User: A phenylalanine on a helix sits in the middle of this binding site, flanked by leucines, a methionine and a loop bearing proline and tyrosine. The target is a DUF4127 family protein from Enterobacteriaceae, and the binder is a 73-residue minibinder.

Target: MNIISIPLDIRPYNYDFLISLASMDSNISLKMPAKEILGYKKQPASHQAVDDFINSHCADSDALIISLDMYLYGGLFPARIHQMELTELIARLNKIKTLKESYPALKIYVTGATYAKI

Starting design: QRRVKAVYFANEDPELARRVRDELAEARRDLLATFRVDGVRFRIYRIGNFLVGFATDEKTGKLLNVYAIELED

Computed backbone of the complex, before any changes:
Amino acid sequence: MNIISIPLDIRPYNYDFLISLASMDSNISLKMPAKEILGYKKQPASHQAVDDFINSHCADSDALIISLDMYLYGGLFPARIHQMELTELIARLNKIKTLKESYPALKIYVTGATYAKI
Amino acid sequence: QRRVKAVYFANEDPELARRVRDELAEARRDLLATFRVDGVRFRIYRIGNFLVGFATDEKTGKLLNVYAIELED
Repeated sequence: MNIISIPLDIRPYNYDFLISLASMDSNISLKMPAKEILGYKKQPASHQAVDDFINSHCADSDALIISLDMYLYGGLFPARIHQMELTELIARLNKIKTLKESYPALKIYVTGATYAKI
Repeated sequence: QRRVKAVYFANEDPELARRVRDELAEARRDLLATFRVDGVRFRIYRIGNFLVGFATDEKTGKLLNVYAIELED
């Protein structure tokens, strides 16, 4: 069972916590981007680096857990201070839709609102 | 072989996280592990087919996050 996750940020309860939870079952393999590509405080994560991580693992993954604030804005602080245009936001969201269409067996779980399954 | 049925989480919604914790309080649950990272405590339980984790601030006791992974039988 292969899970990939794009967390909200590098804080322990968003990053290390999911790793710890997955470690309780040896049949779960969890992969997350290295902390250095996920940004720090007001410095946002690169959209390209996040997209590269997702695209390089989707074919071998059973589930993707993705934070919208990280995916759209590059982290929690960038999401609170962003100036992105609506067109750019829609283009980012359409990439998730395309991903779901390209990998119909991939379960995509979206965070940043409520319990959701796309 | 796919072993994960669903993933549940309550990240930045403390009221949802508290409600999940309270609704599971009466369930038979096994503490699997406790971790401590940078002032945050993780308590991880097995509850039936679920792995359920609670992340709390060690100094205040505030519930910071809940994750649950539902496994297939």

How do they meet?

Reply: The binder lays its sheet across that residue, Phe17, and the surrounding target stretch from Pro12 to Met24. Its first strand runs beside the target strand carrying Lys107 and Tyr109. All structures and binding effects here are computed, and none has been checked by experiment.

User: What does A6H do in the binder's first strand?

Reply: Predicted binding is unchanged. Ala6 only grazes the target's Tyr109, while histidine reaches the target's Lys117, a contact that brings no evident benefit. The starting design remains the current lead.

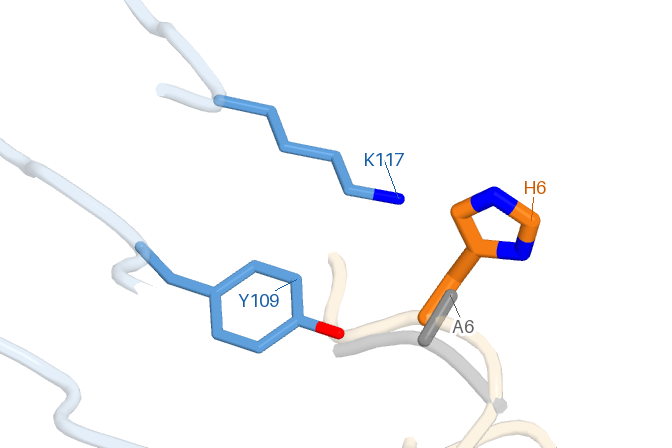
A6H beside target Tyr109 and Lys117, with the old side chain gray, the new one orange and target residues blue. The close-ups each come from a single predicted structure, whose polar contacts are dashed; the text counts only contacts that most of the models share.

User: And Y8L, further along that strand?

Reply: Predicted binding is stronger, so this design becomes the current lead. Tyr8 rests against the target's Tyr115, whereas leucine has no lasting target partner. The binder's Tyr67 also loses touch with target Leu21. These losses do not explain the gain.

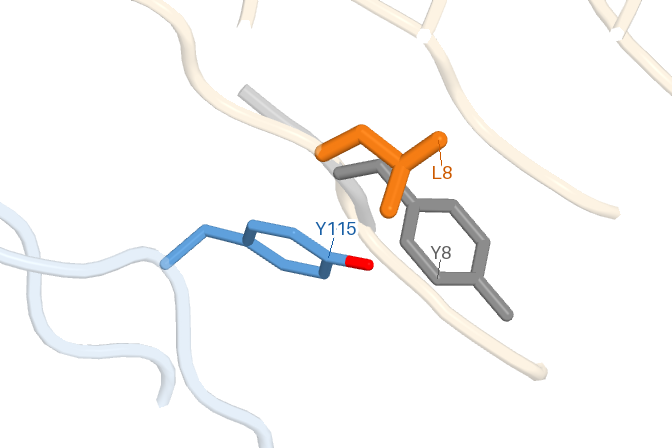
Y8L with the target's Tyr115.

User: What about Y67A, in the fifth strand?

Reply: It improves predicted binding and is carried forward. Tyr67 lies against target Phe17 and Leu18. Alanine keeps only Phe17, while the binder's nearby Ile69 gains target Ala22. Removing the bulky ring may let the strand settle more comfortably against the helix.

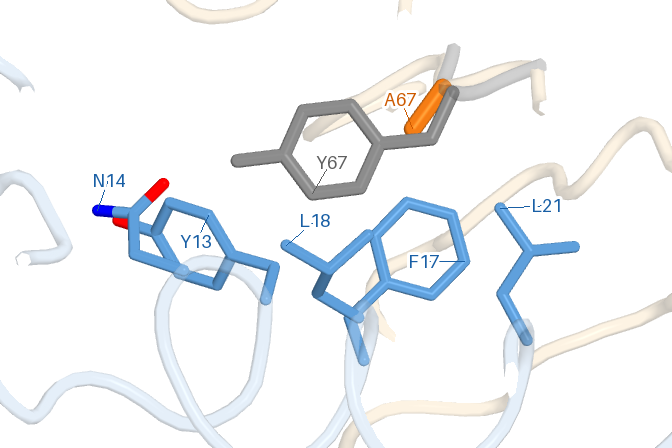
Y67A among target Tyr13, Asn14, Phe17, Leu18 and Leu21.

User: How does a design with F42I and L64F fare?

Reply: Predicted binding is much weaker, and neither mutation is kept. In the third strand, Phe42 spans target Pro12, Asp16, Phe17 and Ser20, but isoleucine reaches only Phe17. Position 64, in the fifth strand, meets target Tyr13 with either side chain. Losing the broad ring that bridges loop and helix is the likelier cause, though the pair is not separated.

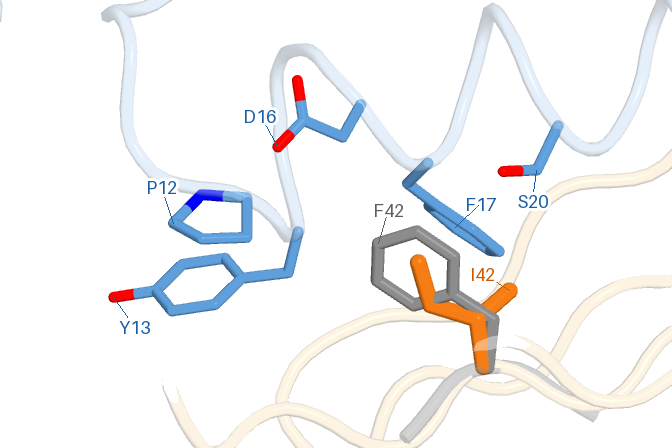
F42I with target Pro12, Tyr13, Asp16, Phe17 and Ser20.

User: What happens with A33R, in the second strand?

Reply: Predicted binding is greatly reduced, so the current lead stands. Ala33 sits against the target's Met24. With arginine, the binder cannot be placed reliably, leaving no new contacts to interpret. A long, charged side chain probably fits poorly where a methyl group meets a hydrophobic surface.

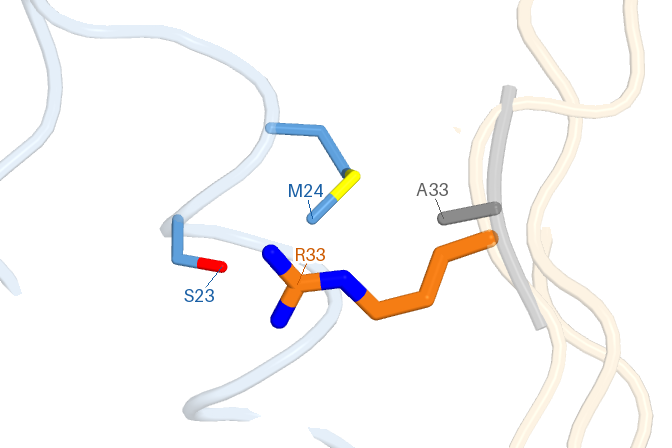
A33R near target Ser23 and Met24.

User: And D38F together with L51F?

Reply: This design has weaker predicted binding and is set aside. Loop position 38 touches target Pro12 before and after. In the fourth strand, Leu51 contacts target Leu21 and Met24, whereas phenylalanine meets Met24 and Asp25, and the binder shifts on the target. The larger ring may disturb the fit against the helix, but D38F could contribute too.

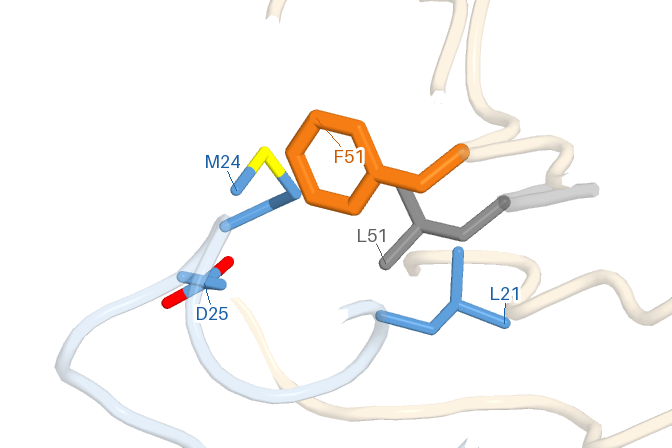
L51F with target Leu21, Met24 and Asp25.

User: What comes of V4I with I69F?

Reply: Predicted binding is improved, and both join the current lead. In the binder's opening loop, Ile4 keeps valine's contacts with target Met1 and Ile3, adding Ile28 and a backbone hydrogen bond to Tyr109. In the fifth strand, Phe69 keeps target Leu21 and Ala22 and extends to Leu18 and Ile65. Both larger side chains plausibly fill hydrophobic space better, so neither gets sole credit.

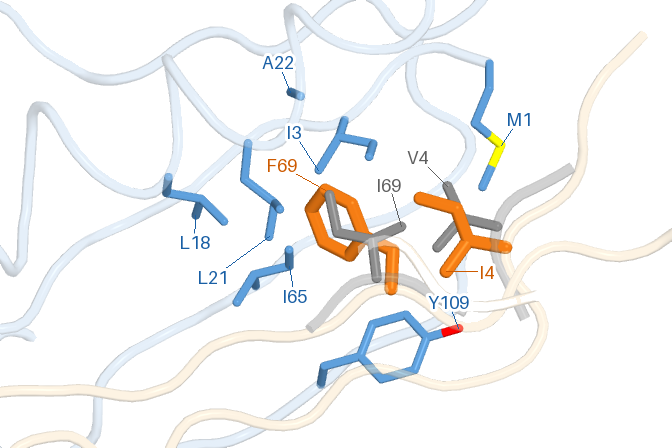
I69F and V4I among target Met1, Ile3, Leu18, Leu21, Ala22, Ile65 and Tyr109.

User: How about F9V and L71Y?

Reply: The pair gives stronger predicted binding and is kept. In the first strand, Phe9 touches target Leu18, Ile65 and Thr111, while valine retains just Thr111. In the fifth, Leu71 only brushes target Asp25 and Ile28, but tyrosine forms a hydrogen bond with Asp25. The binder's Phe69 also trades target Ile65 for Ile28. The new bond may help, as may relief of crowding, since Phe9 and Phe69 lean on the same patch.

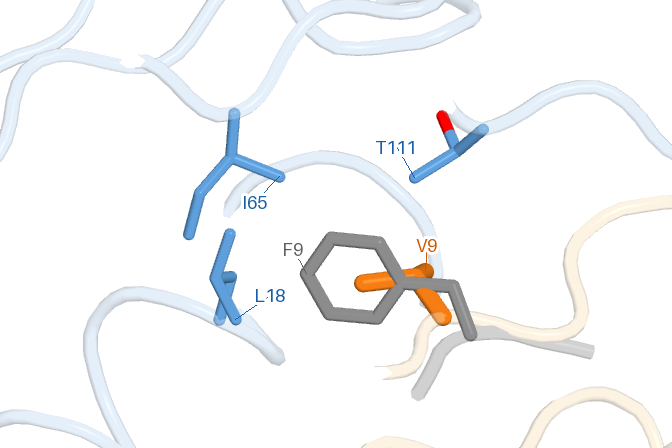
F9V with target Leu18, Ile65 and Thr111.

User: What is the effect of D38E?

Reply: It leaves predicted binding unchanged, and Asp38 stays. Both acidic residues touch the target's Pro12 from the binder's loop, so the extra methylene seems to offer nothing new.

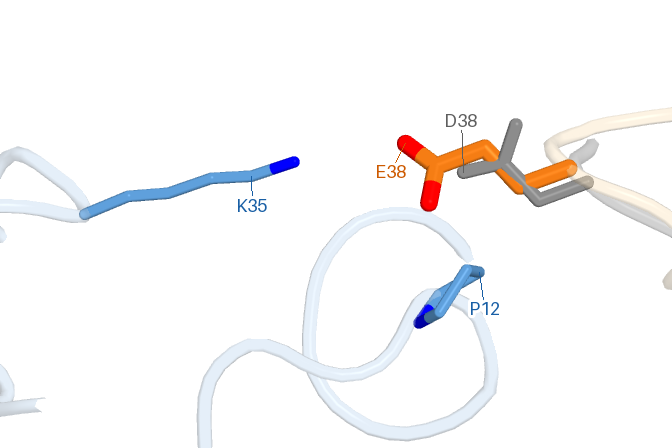
D38E near target Pro12 and Lys35.

User: And Y71E?

Reply: Predicted binding is reduced, so the current lead keeps Tyr71. Glutamate gives up the hydrogen bond to target Asp25 and puts a negative charge beside that acid. Repulsion and the lost bond are both reasonable explanations.

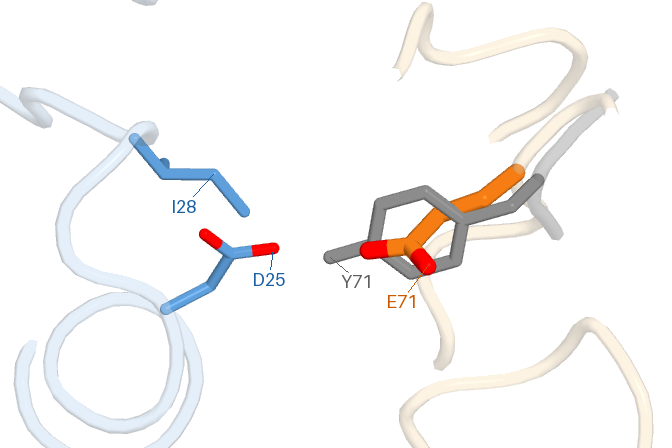
Y71E with target Asp25 and Ile28.

User: What if I4V is combined with F35M?

Reply: Predicted binding stays about the same, and neither is adopted. Valine keeps target Met1 but loses Ile28. In the second strand, Phe35 covers target Ser20 and Met24, while methionine holds only Ser20. This tolerance of valine hints that I69F matters more in the earlier pair, although F35M clouds the comparison.

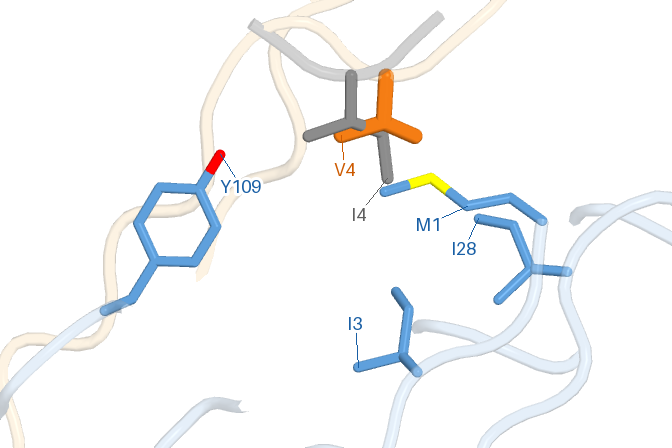
I4V with target Met1, Ile3, Ile28 and Tyr109.

User: How does A6H behave in the current lead?

Reply: Again, predicted binding is unchanged, and Ala6 remains. Here alanine and histidine both merely skim the target's Tyr109, suggesting that this side chain contributes little to the interface.

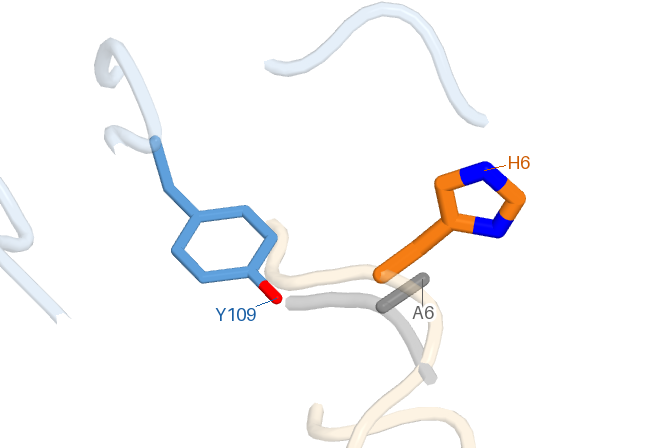
A6H beside target Tyr109.

User: What do F42Y and L51V do together?

Reply: They make predicted binding far weaker and are dropped. Tyr42 keeps target Pro12 and Phe17 and gains Tyr13, including a hydrogen bond to its backbone, but loses Asp16 and Ser20. Val51 retains leucine's contacts with target Leu21 and Met24. The binder's Phe35, Val37 and Asp38 also lose contacts. Accommodating the hydroxyl may pull the ring out of position, though the shorter Val51 could share the blame. A new hydrogen bond need not repay disturbed packing.

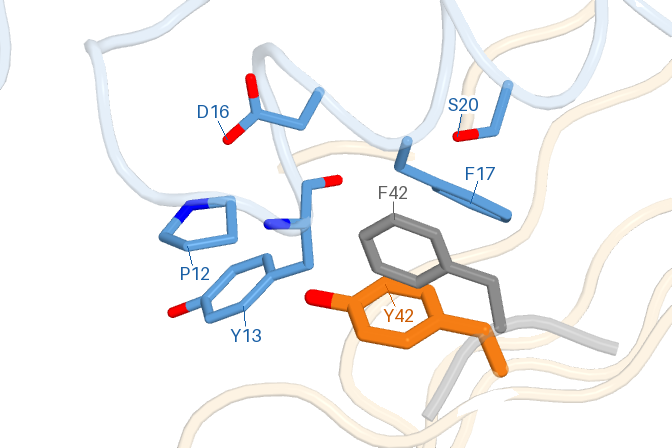
F42Y among target Pro12, Tyr13, Asp16, Phe17 and Ser20.

User: And a design with A55E and N65R?

Reply: Predicted binding is sharply reduced, leaving the current lead in place. Ala55, in the fourth strand, touches target Phe17. Asn65, in the fifth, lies against target Phe17 and Tyr13 and bonds to the Tyr13 backbone. The mutated binder has no dependable modeled position. Large charged groups probably suit this aromatic patch poorly, but either mutation could be responsible.

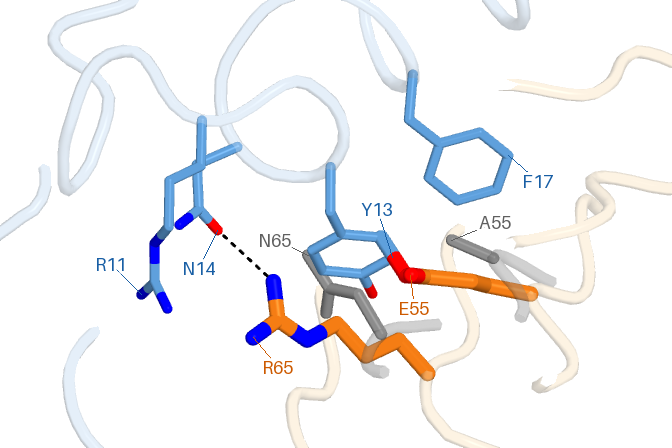
N65R and A55E near target Arg11, Tyr13, Asn14 and Phe17.

User: What about V7S with A33G?

Reply: Weaker predicted binding rules this pair out. Val7, in the first strand, contacts target Ile65 and Tyr109, whereas serine finds no stable partner. Gly33 keeps only a trace of alanine's contact with target Met24, and the binder shifts. Both mutations remove nonpolar surface and can make strands less stable, which may account for the loss.

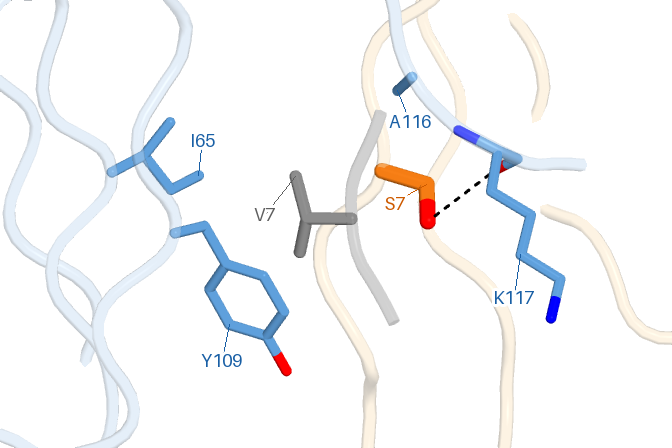
V7S with target Ile65, Tyr109, Ala116 and Lys117.

User: How does E58A turn out?

Reply: G53A and F69A, a pair tried ahead of it, need answering first: their predicted binding is much weaker, and neither is kept. Gly53, in the fourth strand, lies just within reach of target Phe17 and Leu21, while Phe69 covers target Leu18, Leu21, Ala22 and Ile28. The mutated complex is too uncertain to read. An added methyl at 53 might crowd the helix, and losing the ring at 69 might leave a hollow.

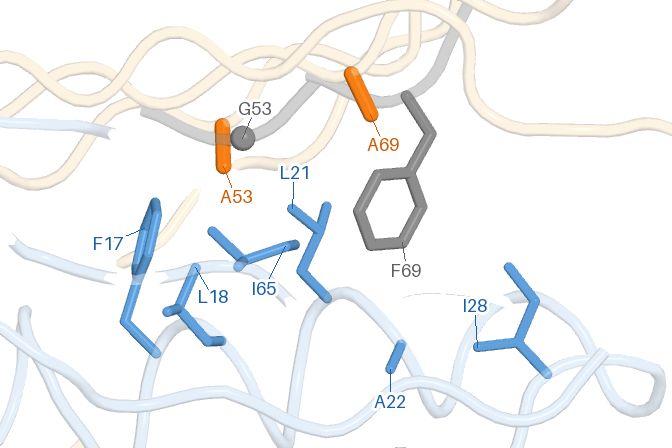
F69A and G53A among target Phe17, Leu18, Leu21, Ala22, Ile28 and Ile65.

User: And E58A itself, in a binder loop?

Reply: Predicted binding is unchanged, so Glu58 stays. Neither glutamate nor alanine makes lasting contact with the target, which fits the lack of effect.

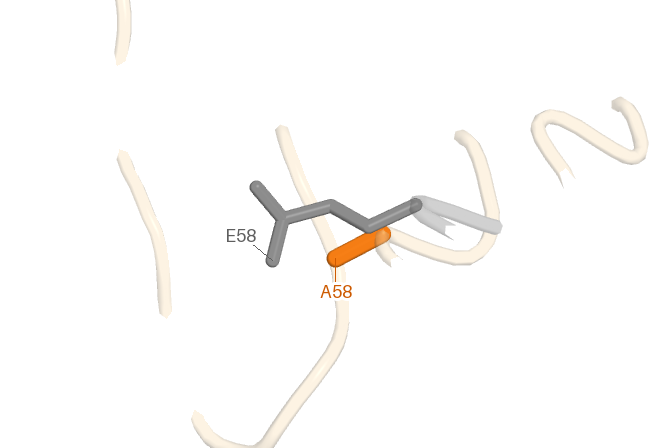
E58A, with no target residue close enough to be drawn.

User: Which design is best overall?

Reply: The one carrying V4I, Y8L, F9V, Y67A, I69F and L71Y. Its predicted binding is far stronger than the starting design's, and its interface is modeled with confidence.

Final design: QRRIKAVLVANEDPELARRVRDELAEARRDLLATFRVDGVRFRIYRIGNFLVGFATDEKTGKLLNVAAFEYED

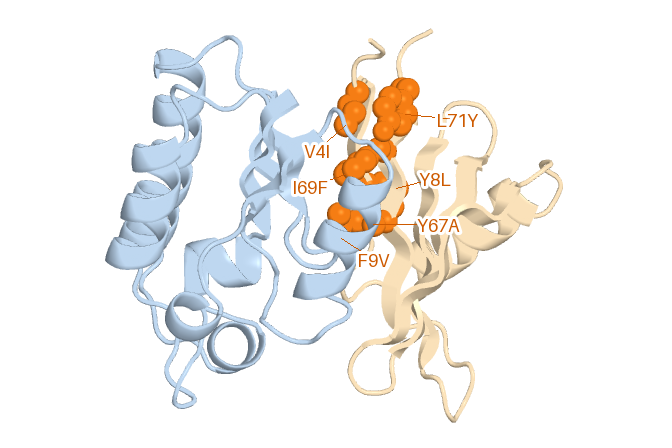
The final complex, with the target pale blue, the binder pale orange and side chains that differ from the start as orange spheres.

User: What does this target want from a binder?

Reply: The predictions favor a largely hydrophobic sheet with side chains sized to the target's helix. Phenylalanine suits binder position 42, bridging target Pro12 to Ser20, and position 69, over target Leu18, Leu21 and Ala22, though the evidence for both comes from paired mutations. Around target Phe17, they favor small, uncharged binder residues: Gly53, Ala55, Ala67 and the hydrogen-bonding Asn65. Of these, only the benefit of Ala67 is isolated.

Toward the edges, they favor the binder's Ala33 and Leu51 against target Met24, Val7 against target Ile65 and Tyr109, and a neutral hydrogen-bond donor such as Tyr71 facing target Asp25. Binder positions 6, 38 and 58 are indifferent to the single mutations tried. The predictions argue against long charged side chains beside target Phe17 or Met24, an acid next to target Asp25, and changes that shrink or displace the binder's rings at 42 and 69.